The binder covered a patch on the helicase domain of the Tomato mosaic virus replicase large subunit where two helical stretches, bearing aliphatic, aromatic and charged side chains, lay beside a short strand and a polar loop. The structures described here were computed, and every judgment of binding came from a prediction about the interface, with nothing measured.

The target had this sequence: RTTLRCPADVTHFLNQRYEGHVMCTSSEKKSVSQEMVSGAASINPVSKPLKGKILTFTQSDKEALLSRGYADVHTVHEVQGETYADVSLVRLTPTPVSIIARDSPHVLVSLSRHTKSLKYYTVVMDPLVSIIRDLERVSSYLLDMYKVDAGTQ

The starting design, a 68-residue minibinder, had this one: GRPPLTLRQLLAVRSIIMQIFYDALRRYRSGKISRAEFEAERRQFRANMRQVEREIREAKKREAAERQ

In silico complex, binder last:
Amino acid sequence: RTTLRCPADVTHFLNQRYEGHVMCTSSEKKSVSQEMVSGAASINPVSKPLKGKILTFTQSDKEALLSRGYADVHTVHEVQGETYADVSLVRLTPTPVSIIARDSPHVLVSLSRHTKSLKYYTVVMDPLVSIIRDLERVSSYLLDMYKVDAGTQ
Amino acid sequence: GRPPLTLRQLLAVRSIIMQIFYDALRRYRSGKISRAEFEAERRQFRANMRQVEREIREAKKREAAERQ
């Protein structure tokens, strides 16, 4: 069996890659969000505290965040198989990162580490931003749909 | 308002609705929610599935028209 700890909004994306039998154990309908940041320097512990576990895709971004004073920073590769309530996923590298791609196992792992919330902070538009924006549109529809319970009983 | 969801996004919605219902079923079978709570989840599932299936039919029409 695959993970049962993922929020509902990400399980469909994961199931398309893992044969479609992943079952969620949470009815959380909106668990992912993203923020475009103006530059790598704007991410520091004073001006941008980060919630929960801090993850990066590259060793260089991990080292940069550690050198700025963030604690407990790891790469997505280093935490395979672990889950956290909240995740802050950070990209400081403005040039293309090959493992940030629609079909990448690293992207799949990154979206399955949280049980409550994940926020992706990035200096540049990339395929993961597109995935998260798509998930946010689906989540907004789901939230509206589940709010119309006055007609259900 | 906002633009309608694409067919692909609506299929994702349908899949998620099914998963939320199956999670409720598992919680009912394991005694974590009552029969009344499960019946409420089942009613919500039926209503949401009807709505999303209608939206899927409309999205199929829209996307077929766009290819012409």

The binder's first helix ran across target residues V138, Y141, L142 and H12 toward the strand at C24, while its second helix met target M145 and Y146. Each variant was made from the parent, the best design up to that point. Mutated residues always belong to the binder, and the partners they touch belong to the target.

The first variant combined I16M, R26F and Q51M. I16 had rested against target A8, D9, H12 and L142, R26 had touched M23 and hydrogen-bonded to the backbone of C24, and Q51 had lain on M145. The modelled interface deteriorated. M16 exchanged H12 for V138 and M51 stayed on M145, but F26 found no lasting partner. A phenyl ring cannot replace arginine's hydrogen bond, which may explain part of the loss.

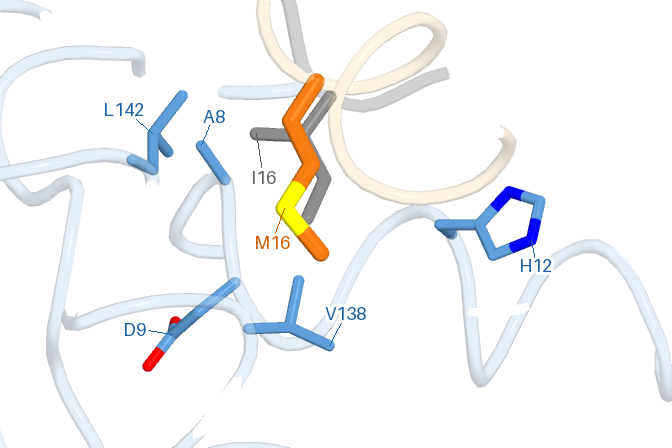
I16M is shown with the old side chain gray, the new one orange, and target A8, D9, H12, V138 and L142 blue. Each close-up shows one of several predicted models, with close polar atoms joined by dashes; only those that persist from model to model count as bonds in the text.

V13I and Q19T altered a valine seated on target Y141 and L142 and a glutamine that only grazed T11, N15, V22 and C24. The ranking was essentially unchanged, and the parent stayed. I13 added V138 and T19 settled on T11 and C24, gains perhaps offset as binder L10 left Y141 and binder R26 left M23.

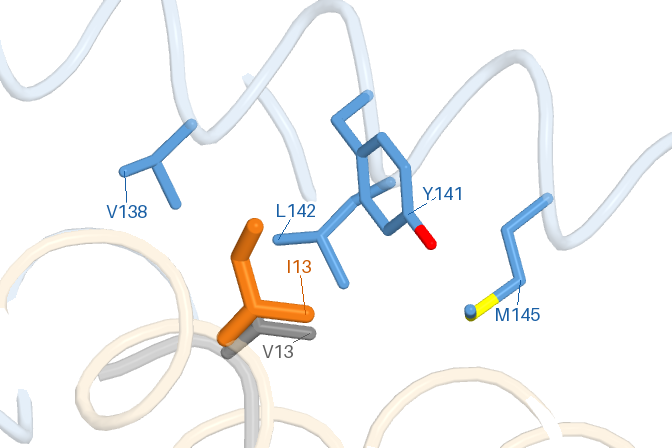
V13I is shown with target V138, Y141, L142 and M145.

I16F replaced the isoleucine between target A8, D9, H12 and L142, while N48L replaced a second-helix asparagine on M145 and Y146. This variant ranked far lower. Both new residues kept the old partners, with F16 adding V138 and L48 adding D149, although binder I20 lost target A8. The ring may have crowded its site, but the contacts alone did not explain so large a fall.

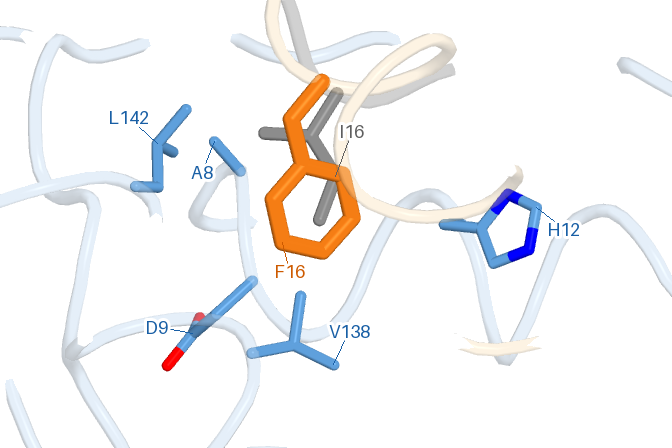
I16F is shown among target A8, D9, H12, V138 and L142.

L5F, V13L and S15L came together. In the parent, the loop residue L5 lay on target R137 and Y141, V13 touched Y141 and L142, and S15 hydrogen-bonded to H12. The result ranked lower. F5 kept its partners and L13 spread to V138 and M145, but L15 merely brushed H12. Losing the bond between hydroxyl and imidazole was one plausible cost.

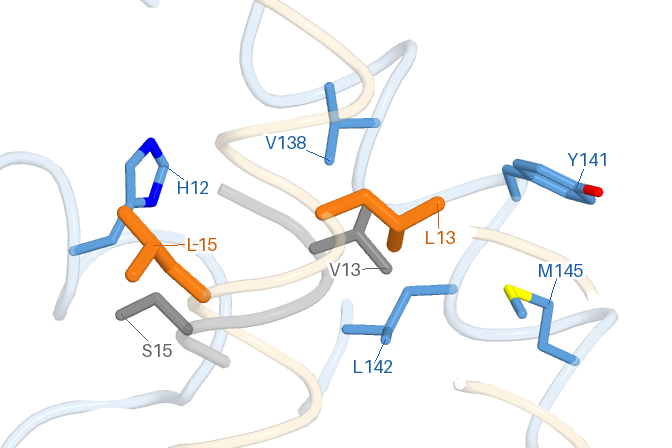
V13L and S15L appear with target H12, V138, Y141, L142 and M145.

V13I was then paired with S15N, again changing the valine on target Y141 and L142 and the serine bonded to H12. The modelled interface deteriorated sharply. I13 touched V138 and Y141, N15 made no stable contact, and binder Q9 lost its hold on target D134 and V138. Because V13I had been tolerated alongside Q19T, suspicion fell on S15N: an amide, though polar, may not reproduce the geometry of a short hydroxyl.

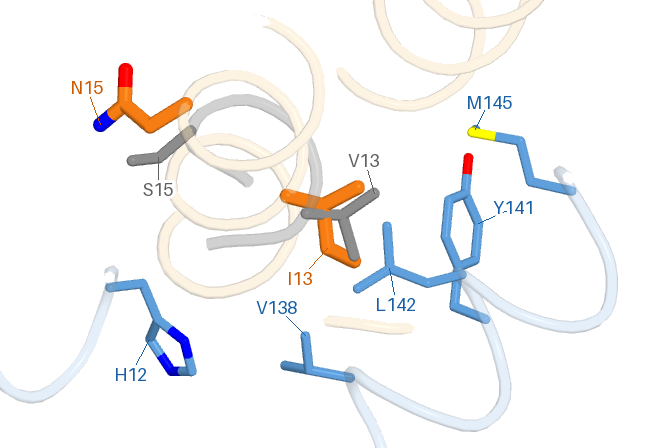
V13I and S15N appear with target H12, V138, Y141, L142 and M145.

The next variant carried L5Y, A12N and Q44H. L5 had touched target R137 and Y141, A12 had touched H12, and Q44 had touched Y146. It ranked about level with the parent and was not kept. Y5 added a hydrogen bond to the Y141 backbone, N12 reached V138, and H44 bonded to D149. Binder positions 44 and 48 both lost Y146, however, possibly cancelling the value of the new bonds.

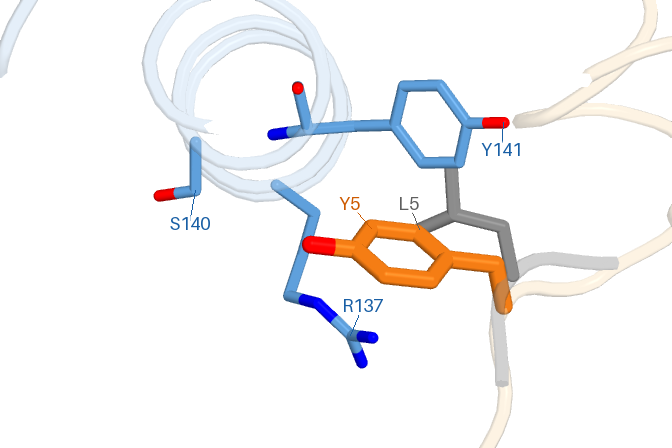
L5Y is shown beside target R137, S140 and Y141.

Q9E, V13M and I20Q all fell on the first helix. Q9 had bonded to target D134 and touched V138, V13 had sat on Y141 and L142, and I20 had met A8, K29 and Y146. The variant ranked far lower, and its position on the target was too uncertain to assign contacts. A carboxylate facing D134 and an amide replacing a hydrophobic contact were both conceivable causes.

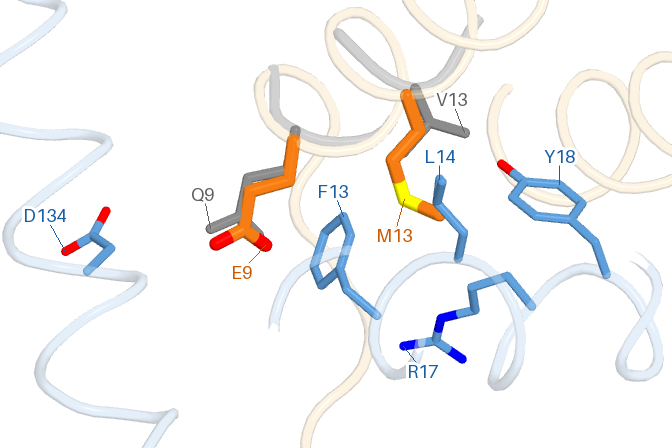
V13M and Q9E appear with target F13, L14, R17, Y18 and D134, the old binder overlaid on the new pose.

R8T and R26Y removed two arginines, the first without a regular partner and the second touching target M23 and bonding to the C24 backbone. The modelled interface deteriorated. T8 only skimmed H12, Y26 held nothing consistently, and binder Q9 and S15 lost their hydrogen bonds. As with phenylalanine, an aromatic residue at 26 seemed unable to take over arginine's link to the strand.

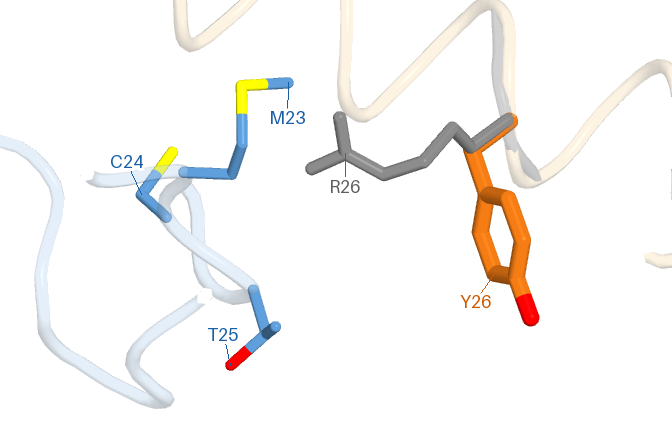
R26Y is shown with target M23, C24 and T25.

A12Q changed the alanine on target H12, while Q44N and N48F changed second-helix residues that both touched Y146, N48 also touching M145. Together they ranked lower. Q12 added V138 and F48 added D149, but the shorter N44 fell out of contact and binder I20 lost Y146. Thinner packing around that tyrosine may have outweighed the additions.

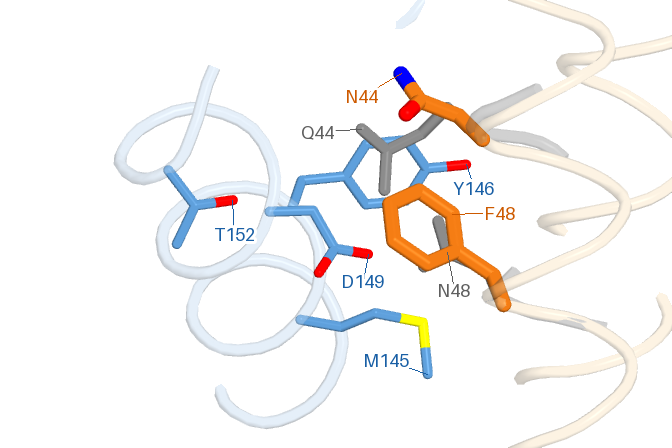
N48F and Q44N appear with target M145, Y146, D149 and T152.

I17M and V52M put methionines in place of an isoleucine on target M145 and a valine at the fringe of Y141 and M145. The ranking hardly moved, so the parent was retained. M17 kept M145, and M52 packed against both Y141 and M145. Elsewhere binder I16, R26 and N48 each shed a partner, suggesting that packing had merely been redistributed.

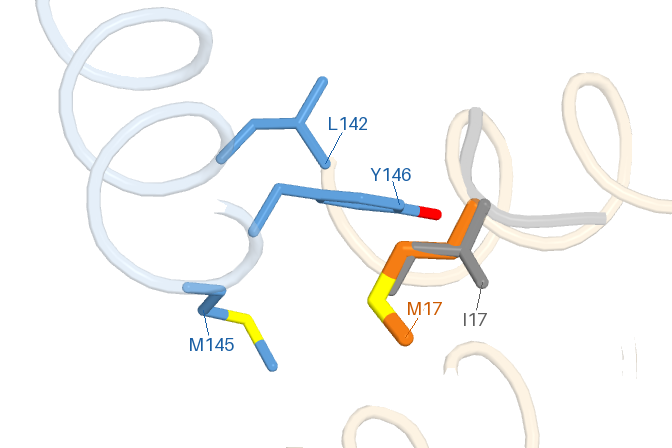
I17M is shown with target L142, M145 and Y146.

Q19L, R43S and N48M followed. Q19 had lain loosely near target T11 and C24, R43 had no fixed partner, and N48 had rested on M145 and Y146. This variant ranked below the parent. L19 packed against T11, H12 and C24 and M48 reached D149, but binder S15 lost its bond to H12, I17 left M145, and I20 left Y146. The new hydrophobic contacts apparently came at their neighbours' expense.

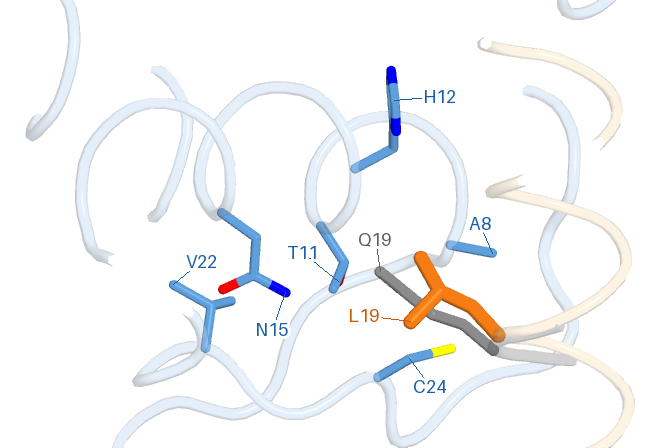
Q19L is shown with target A8, T11, H12, N15, V22 and C24.

R2N and Q19S shortened two lightly engaged residues, a loop arginine near target S140 and the glutamine near T11 and C24. The modelled interface improved slightly, and this variant became the parent. N2 had no lasting contact and S19 only grazed T11 and C24, while binder Q51 gained a hydrogen bond to target Y141. The contacts at the mutated positions offered no clear explanation.

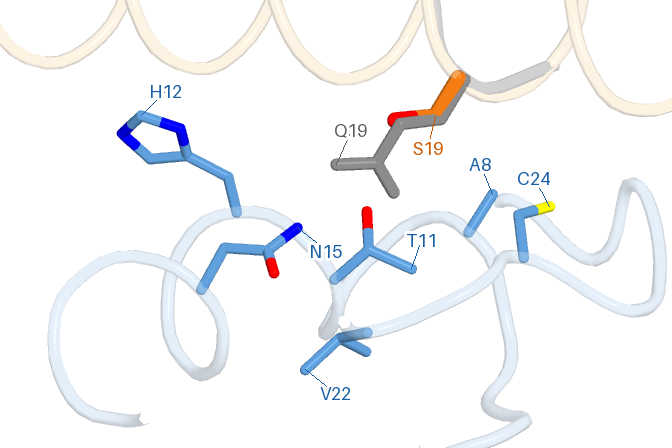
Q19S is shown with target A8, T11, H12, N15, V22 and C24.

On this parent came A12L, I20W and R26Y. A12 had touched target H12, I20 had met A8, K29 and Y146, and R26 had held M23 and C24. The ranking fell steeply, and the binder shifted on the target. L12 now lay on I131 and V138, W20 met H12, F13, L142 and Y146 and bonded to Q16, and Y26 was left unpartnered. The indole may have been too large for the original arrangement, with the lost strand bond adding to the damage.

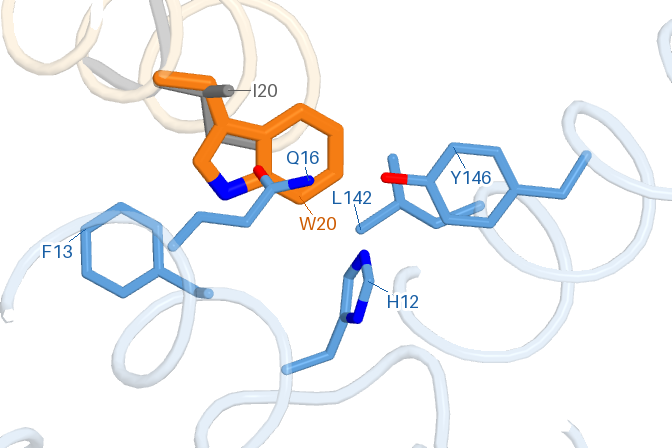
I20W appears with target H12, F13, Q16, L142 and Y146, the old binder overlaid on the new pose.

D23I and N48Y replaced an aspartate, which in this parent touched target C24, and the asparagine on M145 and Y146. The variant ranked slightly higher, and both mutations were carried forward. I23 spanned C24, S26 and S27, while Y48 kept its partners and added packing and a hydrogen bond with D149. Broader coverage at either site could have supplied the small gain.

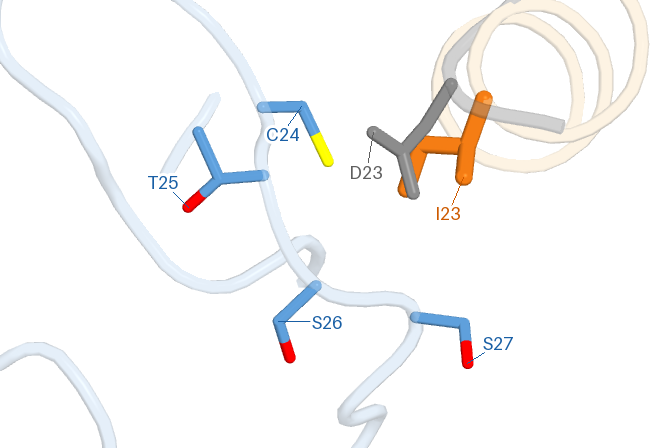
D23I is shown with target C24, T25, S26 and S27.

I17Y and I23N exchanged two isoleucines, one now on target L142 and M145 and the other on C24, S26 and S27. A large deterioration of the modelled interface followed. Y17 retained only L142, N23 touched only T25, and binder I20 and Q51 lost their links to Y146 and Y141, respectively. Tyrosine perhaps fitted poorly against the target helix, while asparagine covered less of the loop.

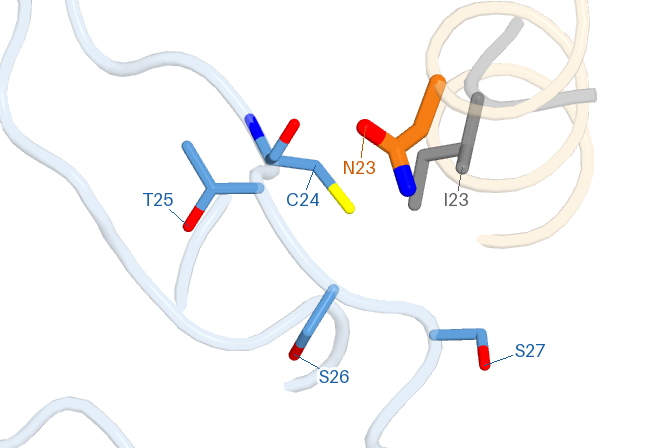
I23N is shown with target C24, T25, S26 and S27.

S19M and I23E changed the serine, by then resting on target C24, and the isoleucine across C24, S26 and S27. The pair ranked lower. M19 reached T11, H12 and C24, but E23 scarcely met C24 and S27, and a salt bridge between binder R8 and target D134 disappeared. Glutamate may have preferred water to this uncharged stretch, and methionine, like leucine before it, may have been too bulky at 19.

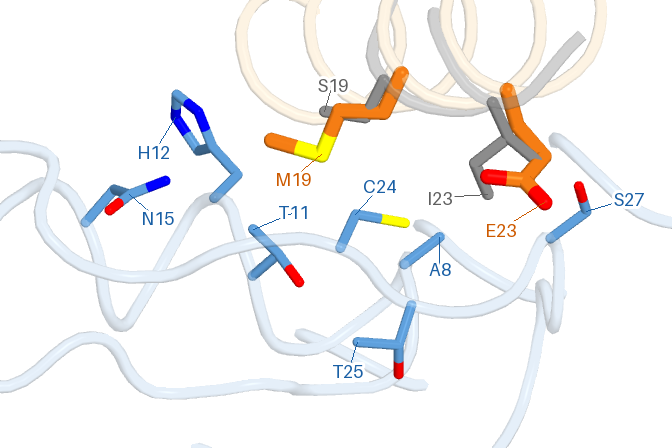
S19M and I23E appear with target residues including T11, H12, C24 and S27.

V13A, I23H and Y48F were made together. V13 had touched target Y141, I23 had covered C24, S26 and S27, and Y48 had lain on M145, Y146 and D149, bonding to the aspartate. The modelled interface improved, giving a new parent. A13 still reached Y141, and F48 kept its packing without the hydroxyl. H23 bonded to the C24 backbone and lay against T25 and S26, while binder S19 gained a bond to T11. Histidine's ability both to pack and to hydrogen-bond probably suited the strand, though no mutation could be credited alone.

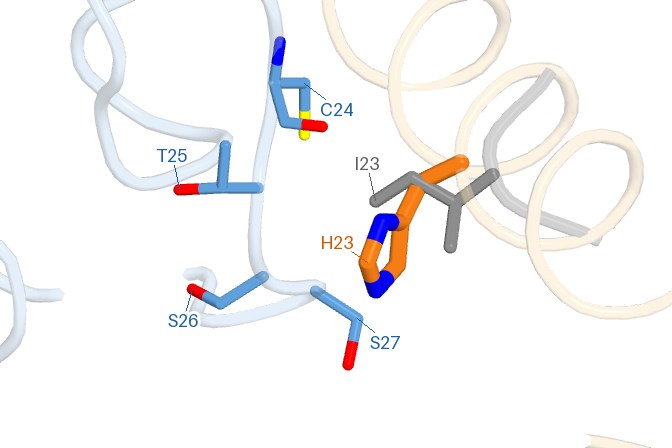
I23H is shown with target C24, T25, S26 and S27.

A13Y and R26W put aromatic rings in place of the alanine on target Y141 and the arginine bonded to the C24 backbone. The variant ranked far below its parent and could not be placed reliably on the target. Crowding at 13 and loss of the strand bond were reasonable guesses, with no dependable contacts to test them.

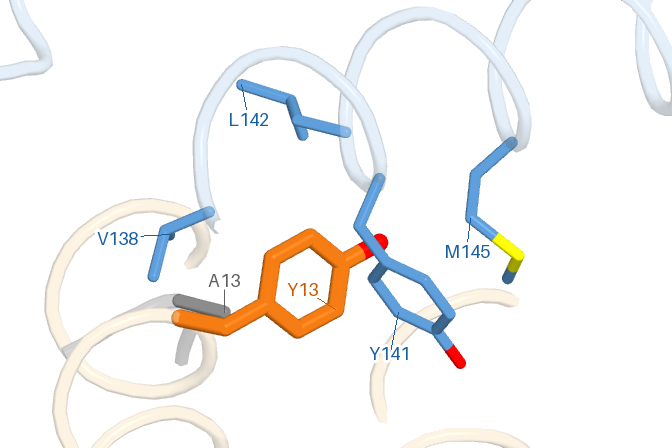
A13Y is shown with target V138, Y141, L142 and M145.

A12Q and I20G altered the alanine on target H12 and the isoleucine among A8, S27, K29 and Y146. The modelled interface deteriorated greatly. Q12 bonded to the D9 backbone and touched H12 and V138, but G20 held nothing, and binder S19 lost T11 and C24. Glycine removes packing and tends to loosen a helix, making it the likelier cause, although the earlier variant with A12Q had also ranked lower.

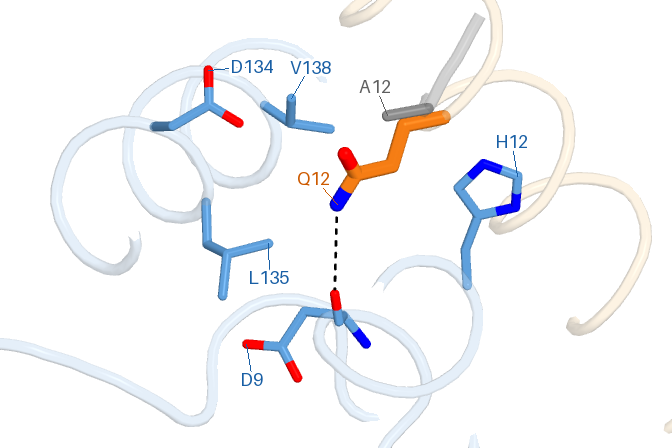
A12Q is shown with target D9, H12, D134, L135 and V138.

The best design overall was the parent produced by V13A, I23H and Y48F. It differed from the start by R2N, V13A, Q19S, D23H and N48F, ranked far higher, and had a confidently predicted interface.

Its sequence was: GNPPLTLRQLLAARSIIMSIFYHALRRYRSGKISRAEFEAERRQFRAFMRQVEREIREAKKREAAERQ

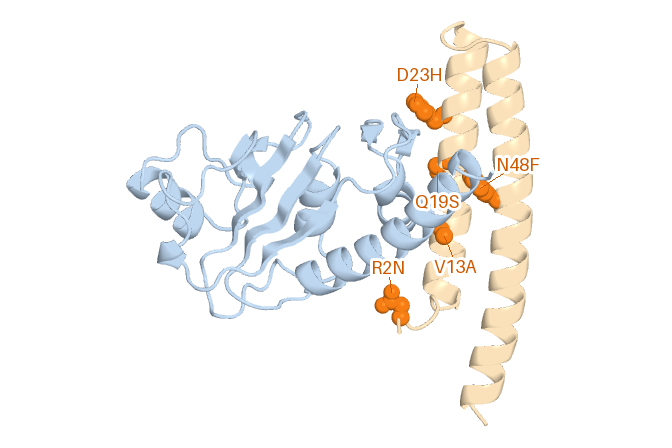
The final complex is shown with the target pale blue, the binder pale orange, and side chains that differ from the start as orange spheres.

The predictions favored a binder with a hydrophobic centre of moderate bulk. Isoleucines at binder positions 16, 17 and 20 covered target A8, L142, M145 and Y146, while leucines at 5 and 10 and alanine at 13 met Y141. Position 13 also accepted valine and, in one variant, isoleucine. An aromatic ring at 48 lay across target M145, Y146 and D149, though its success depended on the accompanying mutations.

Around that centre, they favored well-placed polar groups: binder R8 and Q9 toward target D134, serine at 15 toward H12, serine at 19 toward T11, and histidine at 23 with arginine at 26 toward the C24 backbone. They disfavored variants with aromatic residues at 13, 16, 17, 20 or 26, glycine or glutamine at 20, long hydrophobic side chains at 19, asparagine or glutamate at 23, or a replacement for serine at 15. Since mutations always came in groups, these preferences remained inferences. Larger side chains often reached more of the target in variants that ranked lower, so a new contact was best judged alongside what its neighbours lost.